# An antibody Fv against a YdhG-like domain-containing protein

This site on a YdhG-like domain-containing protein from Flavobacteriaceae poses a mixed chemical problem. A loop tryptophan sits beside a lysine, and nearby tyrosine hydroxyls interrupt an otherwise greasy surface. A binder has to cover the nonpolar groups without stranding the polar ones away from water.

Target sequence: MNNTDAFFEKQEEPNKSVFLFLKNFIHQYHSEITLHLKWGLPYFYFKGKPLCYLWKEKKTNEPYLSFAKGPYLHHPALIQGDRKIFKILPINPNQDINLKLIEEILDEAIKLY

Starting Fv: VH: QVQLQESGPGLVKPSETLSLTCTVSGFDDEERFWHWVRQAPGKGLEWLGVIDDDGVTIYNTPFTSRLTISVDTSKNQFSLKLSSVTAADTAVYYCARDDDDALKHWGQGTLVTVSS VL: EIVLTQSPDFQSVTPKEKVTITCRASQSVGSYLHWYQQKPDQSPKLLIKHATTLVSGIPSRFSGSGSGTDFTLTINSLEAEDAATYYCQQSNGSHATFGQGTKLEIK

Folding the sequences together gives this model.
């Protein structure tokens, strides 16, 4: 069993369903997007470079997508906070996933590559 | 172009905390993953852990109770603290930055000896 | 934990010969296997990334092959300066691991 599949299978609900959906959605968004664990984190790559990773907040356990090249991403839904390189999109696991929002961000992001 | 340099005490007493700093220069605006690796005298390389610019850490399993890696982006530094050291922790300690999951940029290494 | 086992541990070699070093992973690491060279009192130097990709500035006599669990580093026509210890390292697990090392000496 590969380590990436094991990561997603061990997640607990409600995050597991969100993680599995986003895995397939982002992986299928563009044929050049690949997925593997980078140091235990599920990273999506585009053209061989990091595009975003999927993780969760330590305190709240809330899922988020963290996008590389944050300084060049200007979508208003992205949150920088104290980050220098990444910007995140929080995902509420108890609501329908806003696919149009994620697509808008992915469209902007892949143009940087 | 990216340069890394380890600094800290070369001698640490048993049961105390080993503390090192890696200073980064030649900065770029790409995502960064910062690693600590050590090598006991005459032995192989041992990966300790990684931190990114967001402060997200992954530690090698044997070290999860004793190791803390932190980052200070305002100073372009990241650090290692290893508590409750013994003679088995005597090693050359390297900081490194990955490039596409491989460790391309390494510091020169600093020897830390644990001795009373 | 993914264990990497290198073979041989030690080899004494003649210049201009072809040298092959193997690395076996205890479980598949895909192509996420990297090779380093380390000379005495120096930091490790990355030679090959992702099993087969030669790093810029590394001599073309070095090459890598394999995927999954079985990997090979080849030095085609050994030079005297290639005397060093070589390590494989995987990045496909949740934690990085290194092989135990292969020391090459020149006869």
């Amino acid at each position: 069993m590969n380590n990436t599949d094991a990561f997603f299978e061990k997640q607990e609900e409600p995050n597991k369903s969100v993680f599995l959906f986003l895995k397939n959605f982002i992986h299928q968004y563009h044929s050049e997007i690949t997925l593997h664990l980078k140091w235990g984190l599920p990273y999506f790559y585009f053209k061989g470079k990091p595009l975003c990773y999927l993780w969760k907040e330590k305190k709240t356990n809330e899922p988020y997508l963290s996008f590389a090249k944050g300084p060049y991403l200007h979508h208003p839904a992205l949150i920088q906070g104290d980050r220098k390189i990444f910007k995140i999109l929080p995902i509420n696991p108890n609501q329908d996933i806003n696919l149009k929002l994620i697509e808008e961000i992915l469209d902007e992001a892949i143009k940087l590559y | 172009q990216v340069q890394l340099q380890e600094s800290g005490p070369g001698l640490v007493k048993p049961s105390e905390t080993l503390s090192l700093t890696c200073t980064v220069s030649g900065f770029d605006d790409e995502e960064r993953f910062w690693h600590w690796v050590r090598q006991a005298p005459g032995k192989g390389l041992e990966w300790l852990g990684v931190i990114d610019d967001d402060g997200v850490t992954i530690y090698n399993t044997p070290f999860t109770s004793r190791l803390t890696i932190s980052v200070d982006t305002s100073k372009n530094q990241f650090s290692l603290k290893l508590s409750s050291v013994t003679a088995a922790d005597t090693a050359v300690y390297y900081c490194a930055r990955d490039d596409d999951d491989a460790l391309k940029h390494w510091g020169q290494g600093t020897l830390v000896t644990v001795s009373s | 934990e993914i264990v990497l086992t290198q073979s041989p541990d030690f080899q004494s070699v003649t210049p201009k010969e072809k040298v092959t070093i193997t690395c076996r992973a205890s479980q598949s690491v895909g192509s996420y296997l990297h090779w380093y060279q380390q000379k005495p009192d120096q930091s490790p130097k990355l030679l090959i990334k992702h099993a087969t990709t030669l790093v810029s500035g590394i001599p073309s006599r070095f090459s890598g092959s394999g995927s999954g669990t079985d990997f090979t580093l080849t030095i085609n026509s050994l030079e005297a300066e290639d005397a060093a210890t070589y390590y494989c390292q995987q990045s496909n697990g949740s934690h990085a691991t290194f092989g135990q090392g292969t020391k090459l000496e020149i006869k």

All structures here are models, and every effect on binding is computed from them, not measured. Numbering runs sequentially along each chain. Binder residues are marked heavy or light, and all others belong to the target. Each candidate is made from, and compared with, the best design so far, called the parent.

At the start, target W39 is surrounded by heavy F33, H35, W47 and V50 and light S91 and A96. Heavy D98 and D101 form salt bridges with target K38, while CDR-H1 and CDR-H2 reach across to target P50, I85 and F86.

## CDR-H1 and CDR-H2 across the target's strands

Heavy E31→P comes out ahead in the prediction. Proline keeps the glutamate's contacts with target P50 and F86 and adds A68. A compact, uncharged ring probably suits this nonpolar patch better than a carboxylate, even though contacts with target R83, H36 and N3 are lost elsewhere. This candidate becomes the parent.

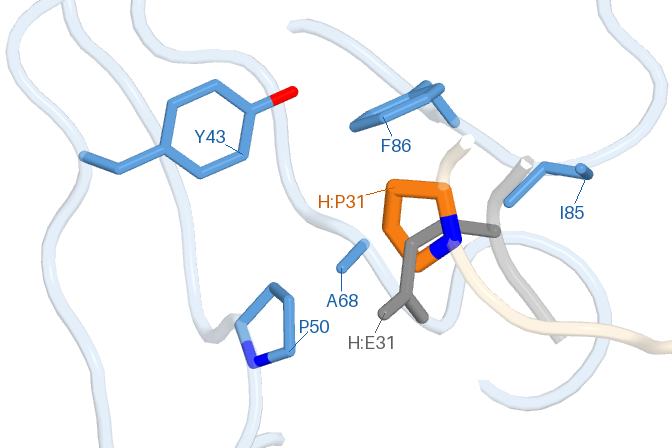
Heavy E31→P near target P50, A68 and F86, with the old side chain gray, the new one orange and target residues blue. Here and below, any dashes link polar atoms that lie close in one sampled model; some don't hold up in repeat predictions, and the text doesn't count them.

Heavy I58→Y leaves computed binding about level. Isoleucine only grazes target W39, whereas tyrosine lies against W39 and G40. The added contact brings no clear benefit, and the parent stays.

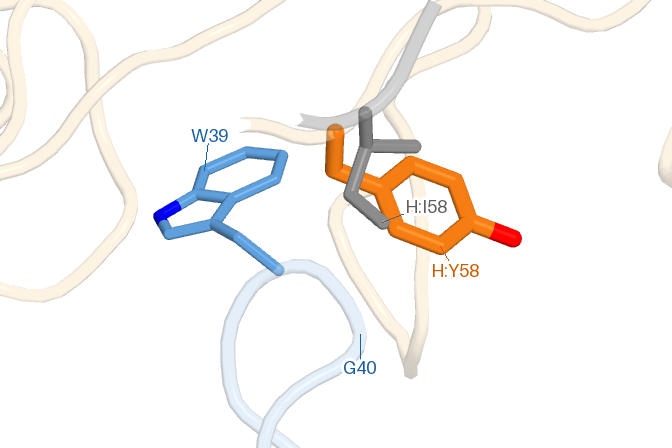
Heavy I58→Y beside target W39 and G40.

With heavy D52→Q, computed binding goes up sharply. Aspartate hydrogen-bonds to target Y53; glutamine keeps that bond, adds another to Y43 and rests against Y43 and F86. A longer, neutral amide that can both donate and accept seems well matched to hydroxyls among aromatic rings. Elsewhere, light G93 gains a backbone hydrogen bond with target G40, while heavy D54 and D98 lose their salt bridges. The mutation is carried forward.

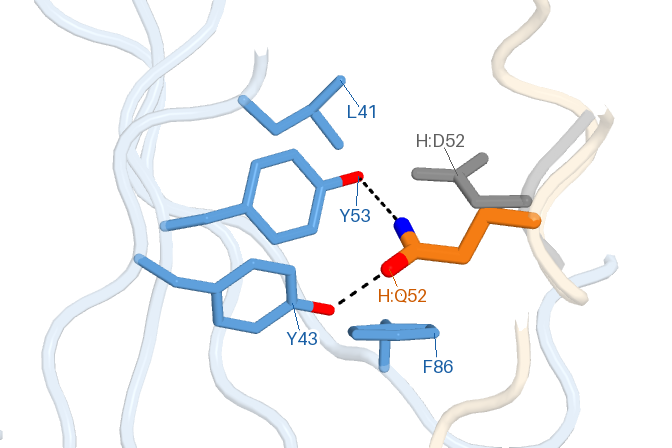
Heavy D52→Q among target L41, Y43, Y53 and F86.

## CDR-L3 at target W39 and G40

Light S94→T comes out far behind in the prediction. Serine skims target W39 and G40, and threonine presses more closely on G40, but light G93 loses its backbone bond there and heavy W47 loses contact with W39. Branching next to the backbone may push the loop out of register.

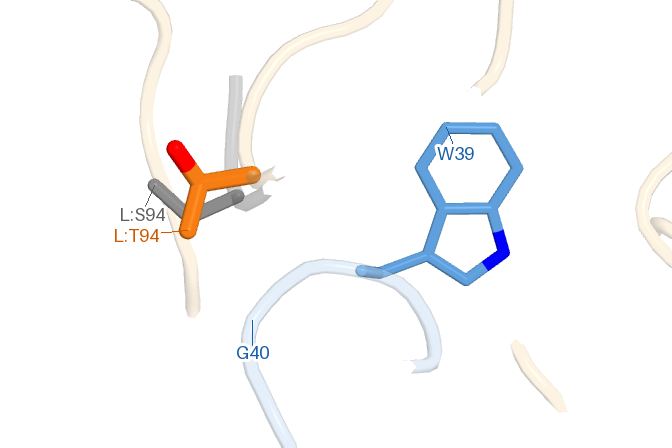
Light S94→T next to target W39 and G40.

Computed binding goes down with light S94→L, though less steeply. Leucine merely brushes target K10, L37, W39 and G40, and the light G93 bond survives. Since the larger residue costs less than threonine, size alone cannot explain these results. The parent keeps serine.

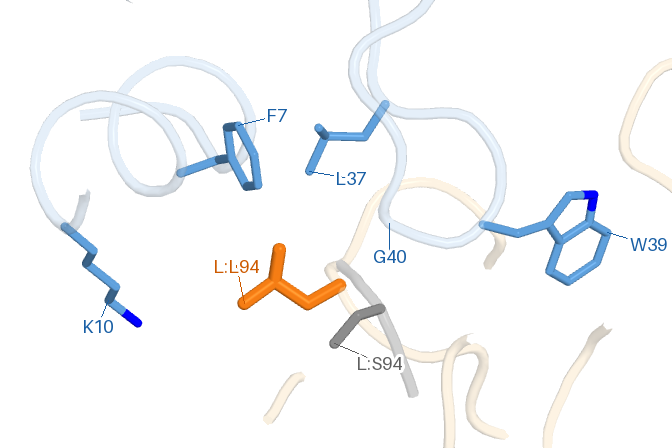
Light S94→L with target K10, L37, W39 and G40.

Light G93→S sends computed binding far down. Glycine's backbone bond to target G40 disappears, leaving serine with only a glancing touch on W39. Glycine can adopt backbone angles that strain other residues, and this loop plausibly needs that freedom.

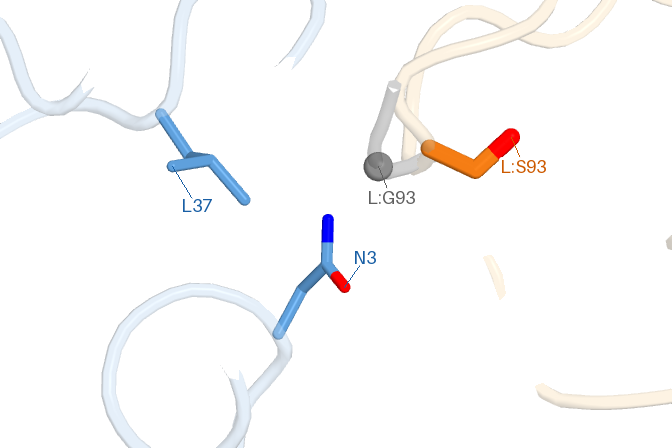
Light G93→S shown with target N3 and L37.

## The heavy chain from target W55 to I85

Heavy V56→A falls far behind the parent in the prediction. Valine spans target L41 and W55, while alanine reaches only L41. The missing methyl groups probably leave nonpolar surface uncovered, and the light G93 backbone bond is lost as well.

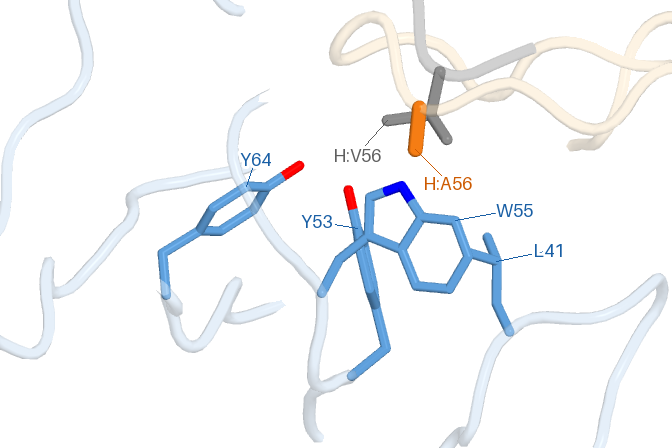
Heavy V56→A facing target L41, Y53, W55 and Y64.

For heavy P31→I, computed binding goes down by a large margin. Isoleucine still meets target P50, A68 and F86 but gives up I85, which proline touches in the current parent. Hydrophobicity alone appears insufficient, so proline's shape or its restraint on the backbone may matter too.

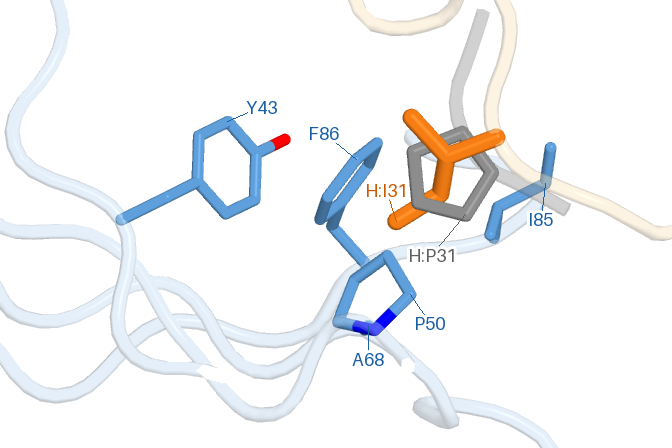
Heavy P31→I against target P50, A68, I85 and F86.

Heavy D29→S comes out about even in the prediction. Aspartate has only marginal contact with target Y72 and I85, and serine with I85 alone. Neither seems to contribute much at this edge, and the parent is unchanged.

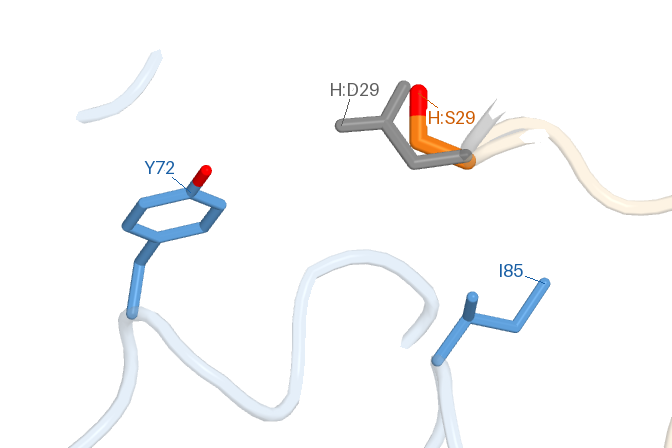
Heavy D29→S near target Y72 and I85.

## The rim and the pocket around target W39

Heavy D29→Y + heavy V50→M + light S91→L + light A96→V comes out far behind in the prediction. The tyrosine now reaches target P71 and K84, and the other enlarged side chains contact W39, as their predecessors do. Heavy W47 loses target W39 and heavy F33 loses target L41. That suggests a crowded pocket, although this candidate cannot assign blame to any one mutation.

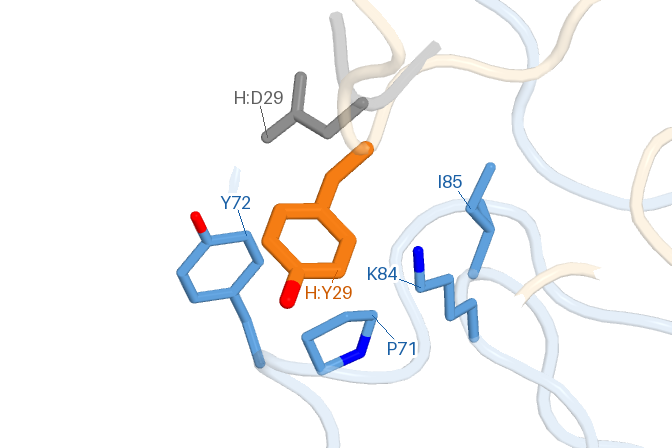
Heavy D29→Y with target P71, Y72, K84 and I85.

With light S91→L alone, computed binding also goes far down. Leucine touches target W39 as serine does, but heavy F33 again loses target L41, and light G93 loses its backbone bond. The extra bulk may shift how the target sits. This mutation could account for much of the combined loss, without showing that its companions are harmless.

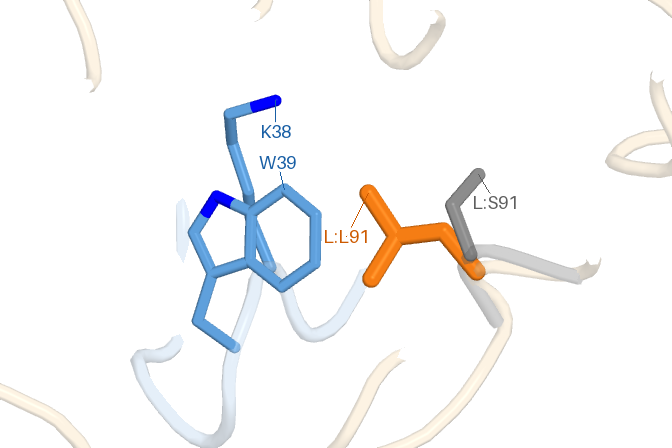
Light S91→L near target K38 and W39, with the old binder laid onto the new pose.

## Target Y43, Y53 and their surroundings

Heavy P31→L + heavy Q52→K + heavy V56→R + light N92→Y lands far behind in the prediction. In the parent, these positions engage the target's P50 patch, Y43 and Y53, L41 and W55, and N3, respectively. The candidate cannot be placed reliably on the target, so contacts cannot explain the result.

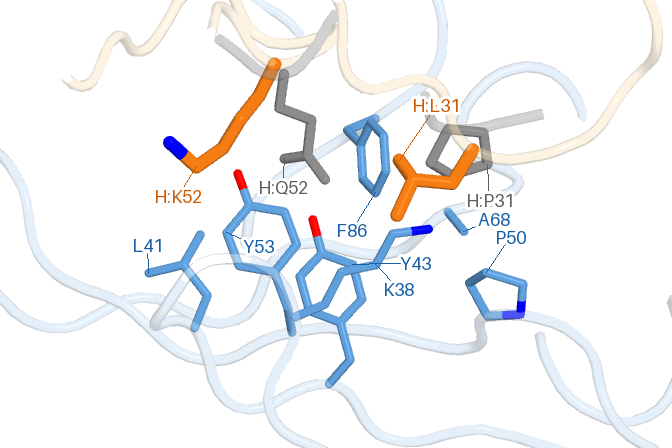
Heavy P31→L + heavy Q52→K shown with target Y43, P50, Y53 and F86.

Heavy Q52→K by itself takes computed binding down steeply. Lysine lies along target L41, Y43, Y53 and F86 and still hydrogen-bonds to Y43, but no longer to Y53. Despite the broader contact, partly burying a charge here is probably costly.

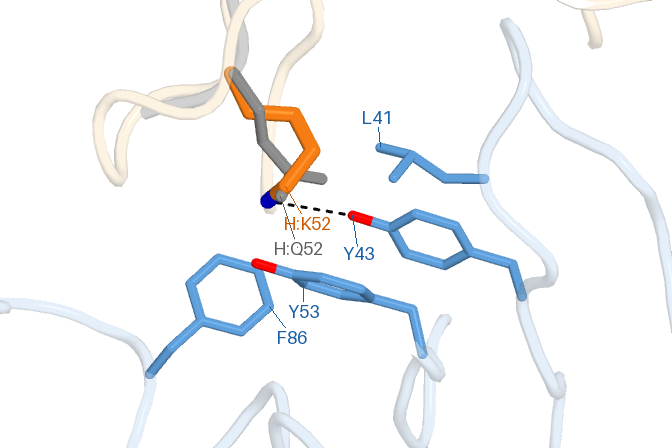
Heavy Q52→K among target L41, Y43, Y53 and F86.

Heavy Q52→R likewise finishes far behind in the prediction. Arginine leans on target Y53 and F86 without glutamine's hydrogen bonds, and heavy V56 and I58 lose contact with target W55. Aspartate, lysine and arginine all trail glutamine, which suggests a preference for a neutral polar group of moderate length. Glutamine stays.

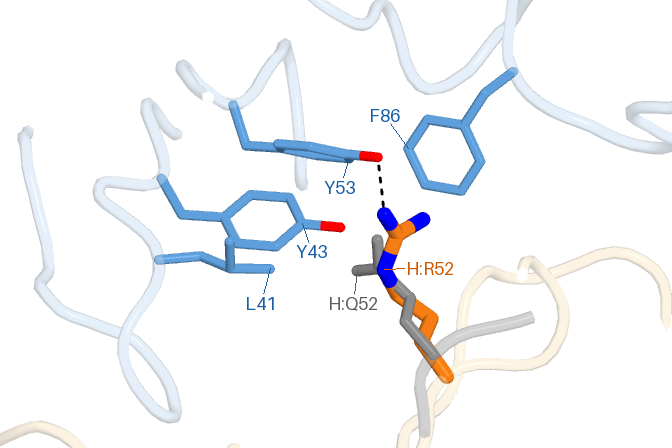
Heavy Q52→R among target L41, Y43, Y53 and F86.

## Both chains around target W39 and I85

With heavy I58→N + heavy L103→F + heavy K104→A + light S91→T, computed binding goes up. Asparagine trades the parent isoleucine's contacts with target L41 and W55 for a hydrogen bond to the W39 backbone. Phenylalanine reaches W39 where leucine has no steady contact, and threonine maintains serine's contact with it. Heavy position 104 makes no lasting contact in either form. Heavy D100 also gains a salt bridge to target K38, while heavy Q52 loses its bond to target Y53. Fuller enclosure of the tryptophan is a plausible cause, but no mutation is isolated. The whole set passes into the new parent.

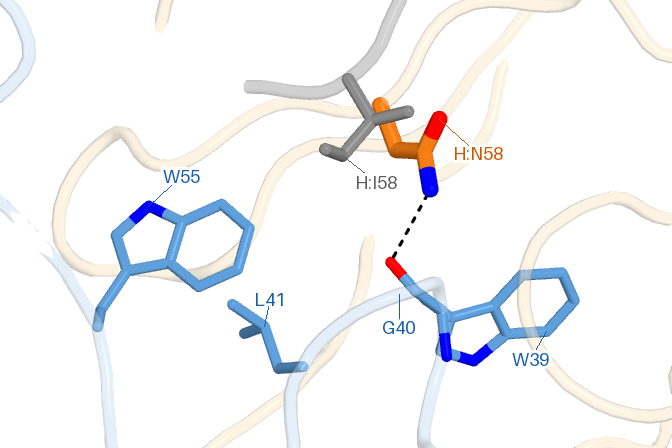
Heavy I58→N beside target W39, G40, L41 and W55.

Heavy P31→L + heavy W34→Y + heavy D53→T + light N92→Y comes out behind in the prediction. Leucine exchanges target A68 for Y43, while heavy Q52 lets go of Y43 and bonds to Y53 instead. Threonine stays against target I85, the light-chain tyrosine adds contact with target N3, and heavy position 34 remains off the interface. Leucine may be displacing the glutamine, though the combination leaves that uncertain.

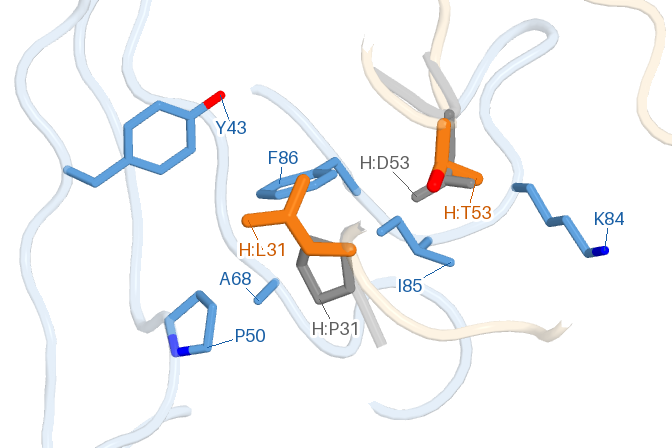
Heavy P31→L + heavy D53→T near target Y43, P50, I85 and F86.

For heavy D53→G + heavy F103→A + light T91→I + light A96→G, computed binding goes down. Heavy G53 no longer reaches target I85, heavy A103 loses target W39, and light G96 scarcely meets that ring. Isoleucine keeps threonine's contact with it, but the heavy D100 salt bridge is gone. Thinner pocket walls may be responsible, although the individual effects are unresolved. The parent stands.

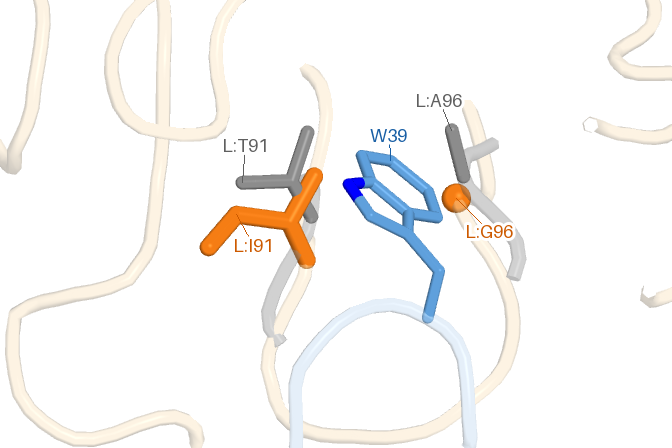
Light T91→I + light A96→G around target W39.

## The whole interface

The best design carries heavy E31→P + heavy D52→Q + heavy I58→N + heavy L103→F + heavy K104→A + light S91→T. It comes out far ahead of the start in the prediction, and its interface is modelled with confidence.

Final Fv: VH: QVQLQESGPGLVKPSETLSLTCTVSGFDDEPRFWHWVRQAPGKGLEWLGVIQDDGVTNYNTPFTSRLTISVDTSKNQFSLKLSSVTAADTAVYYCARDDDDAFAHWGQGTLVTVSS VL: EIVLTQSPDFQSVTPKEKVTITCRASQSVGSYLHWYQQKPDQSPKLLIKHATTLVSGIPSRFSGSGSGTDFTLTINSLEAEDAATYYCQQTNGSHATFGQGTKLEIK

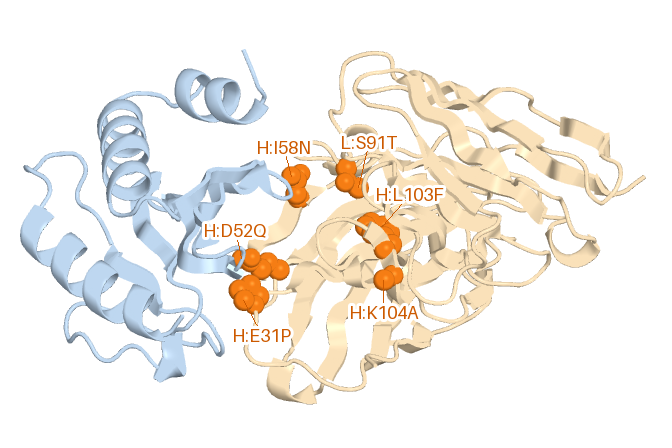
The final complex, with the target pale blue, the binder pale orange and side chains that differ from the start as orange spheres.

The predictions favor a close-fitting pocket for target W39, lined by heavy F33, H35, W47, V50 and F103 and the small light T91 and A96. Heavy N58 and D98 supply hydrogen bonds to that residue, and acidic heavy D100 and D101 pair with target K38. Support for heavy N58, heavy F103 and light T91 comes only as a group, together with heavy A104. Single mutations make a firmer case for proline at heavy 31 on the nonpolar patch, neutral glutamine at heavy 52 beside target Y43, and valine at heavy 56 across target L41 and W55. They also favor light G93 and S94, where the loop meets the target backbone.

The predictions disfavor charge at heavy 52, isoleucine at heavy 31, trimming heavy 56, leucine at light 91 and larger residues at light 93 or 94. Extra contact or an added salt bridge is a poor guide by itself, since the bridge from heavy D98 to target K38 returns in many candidates that fall behind. What the models favor is nonpolar cover of the appropriate size, with hydrogen bonds to the target's tyrosines and loop backbone kept in place.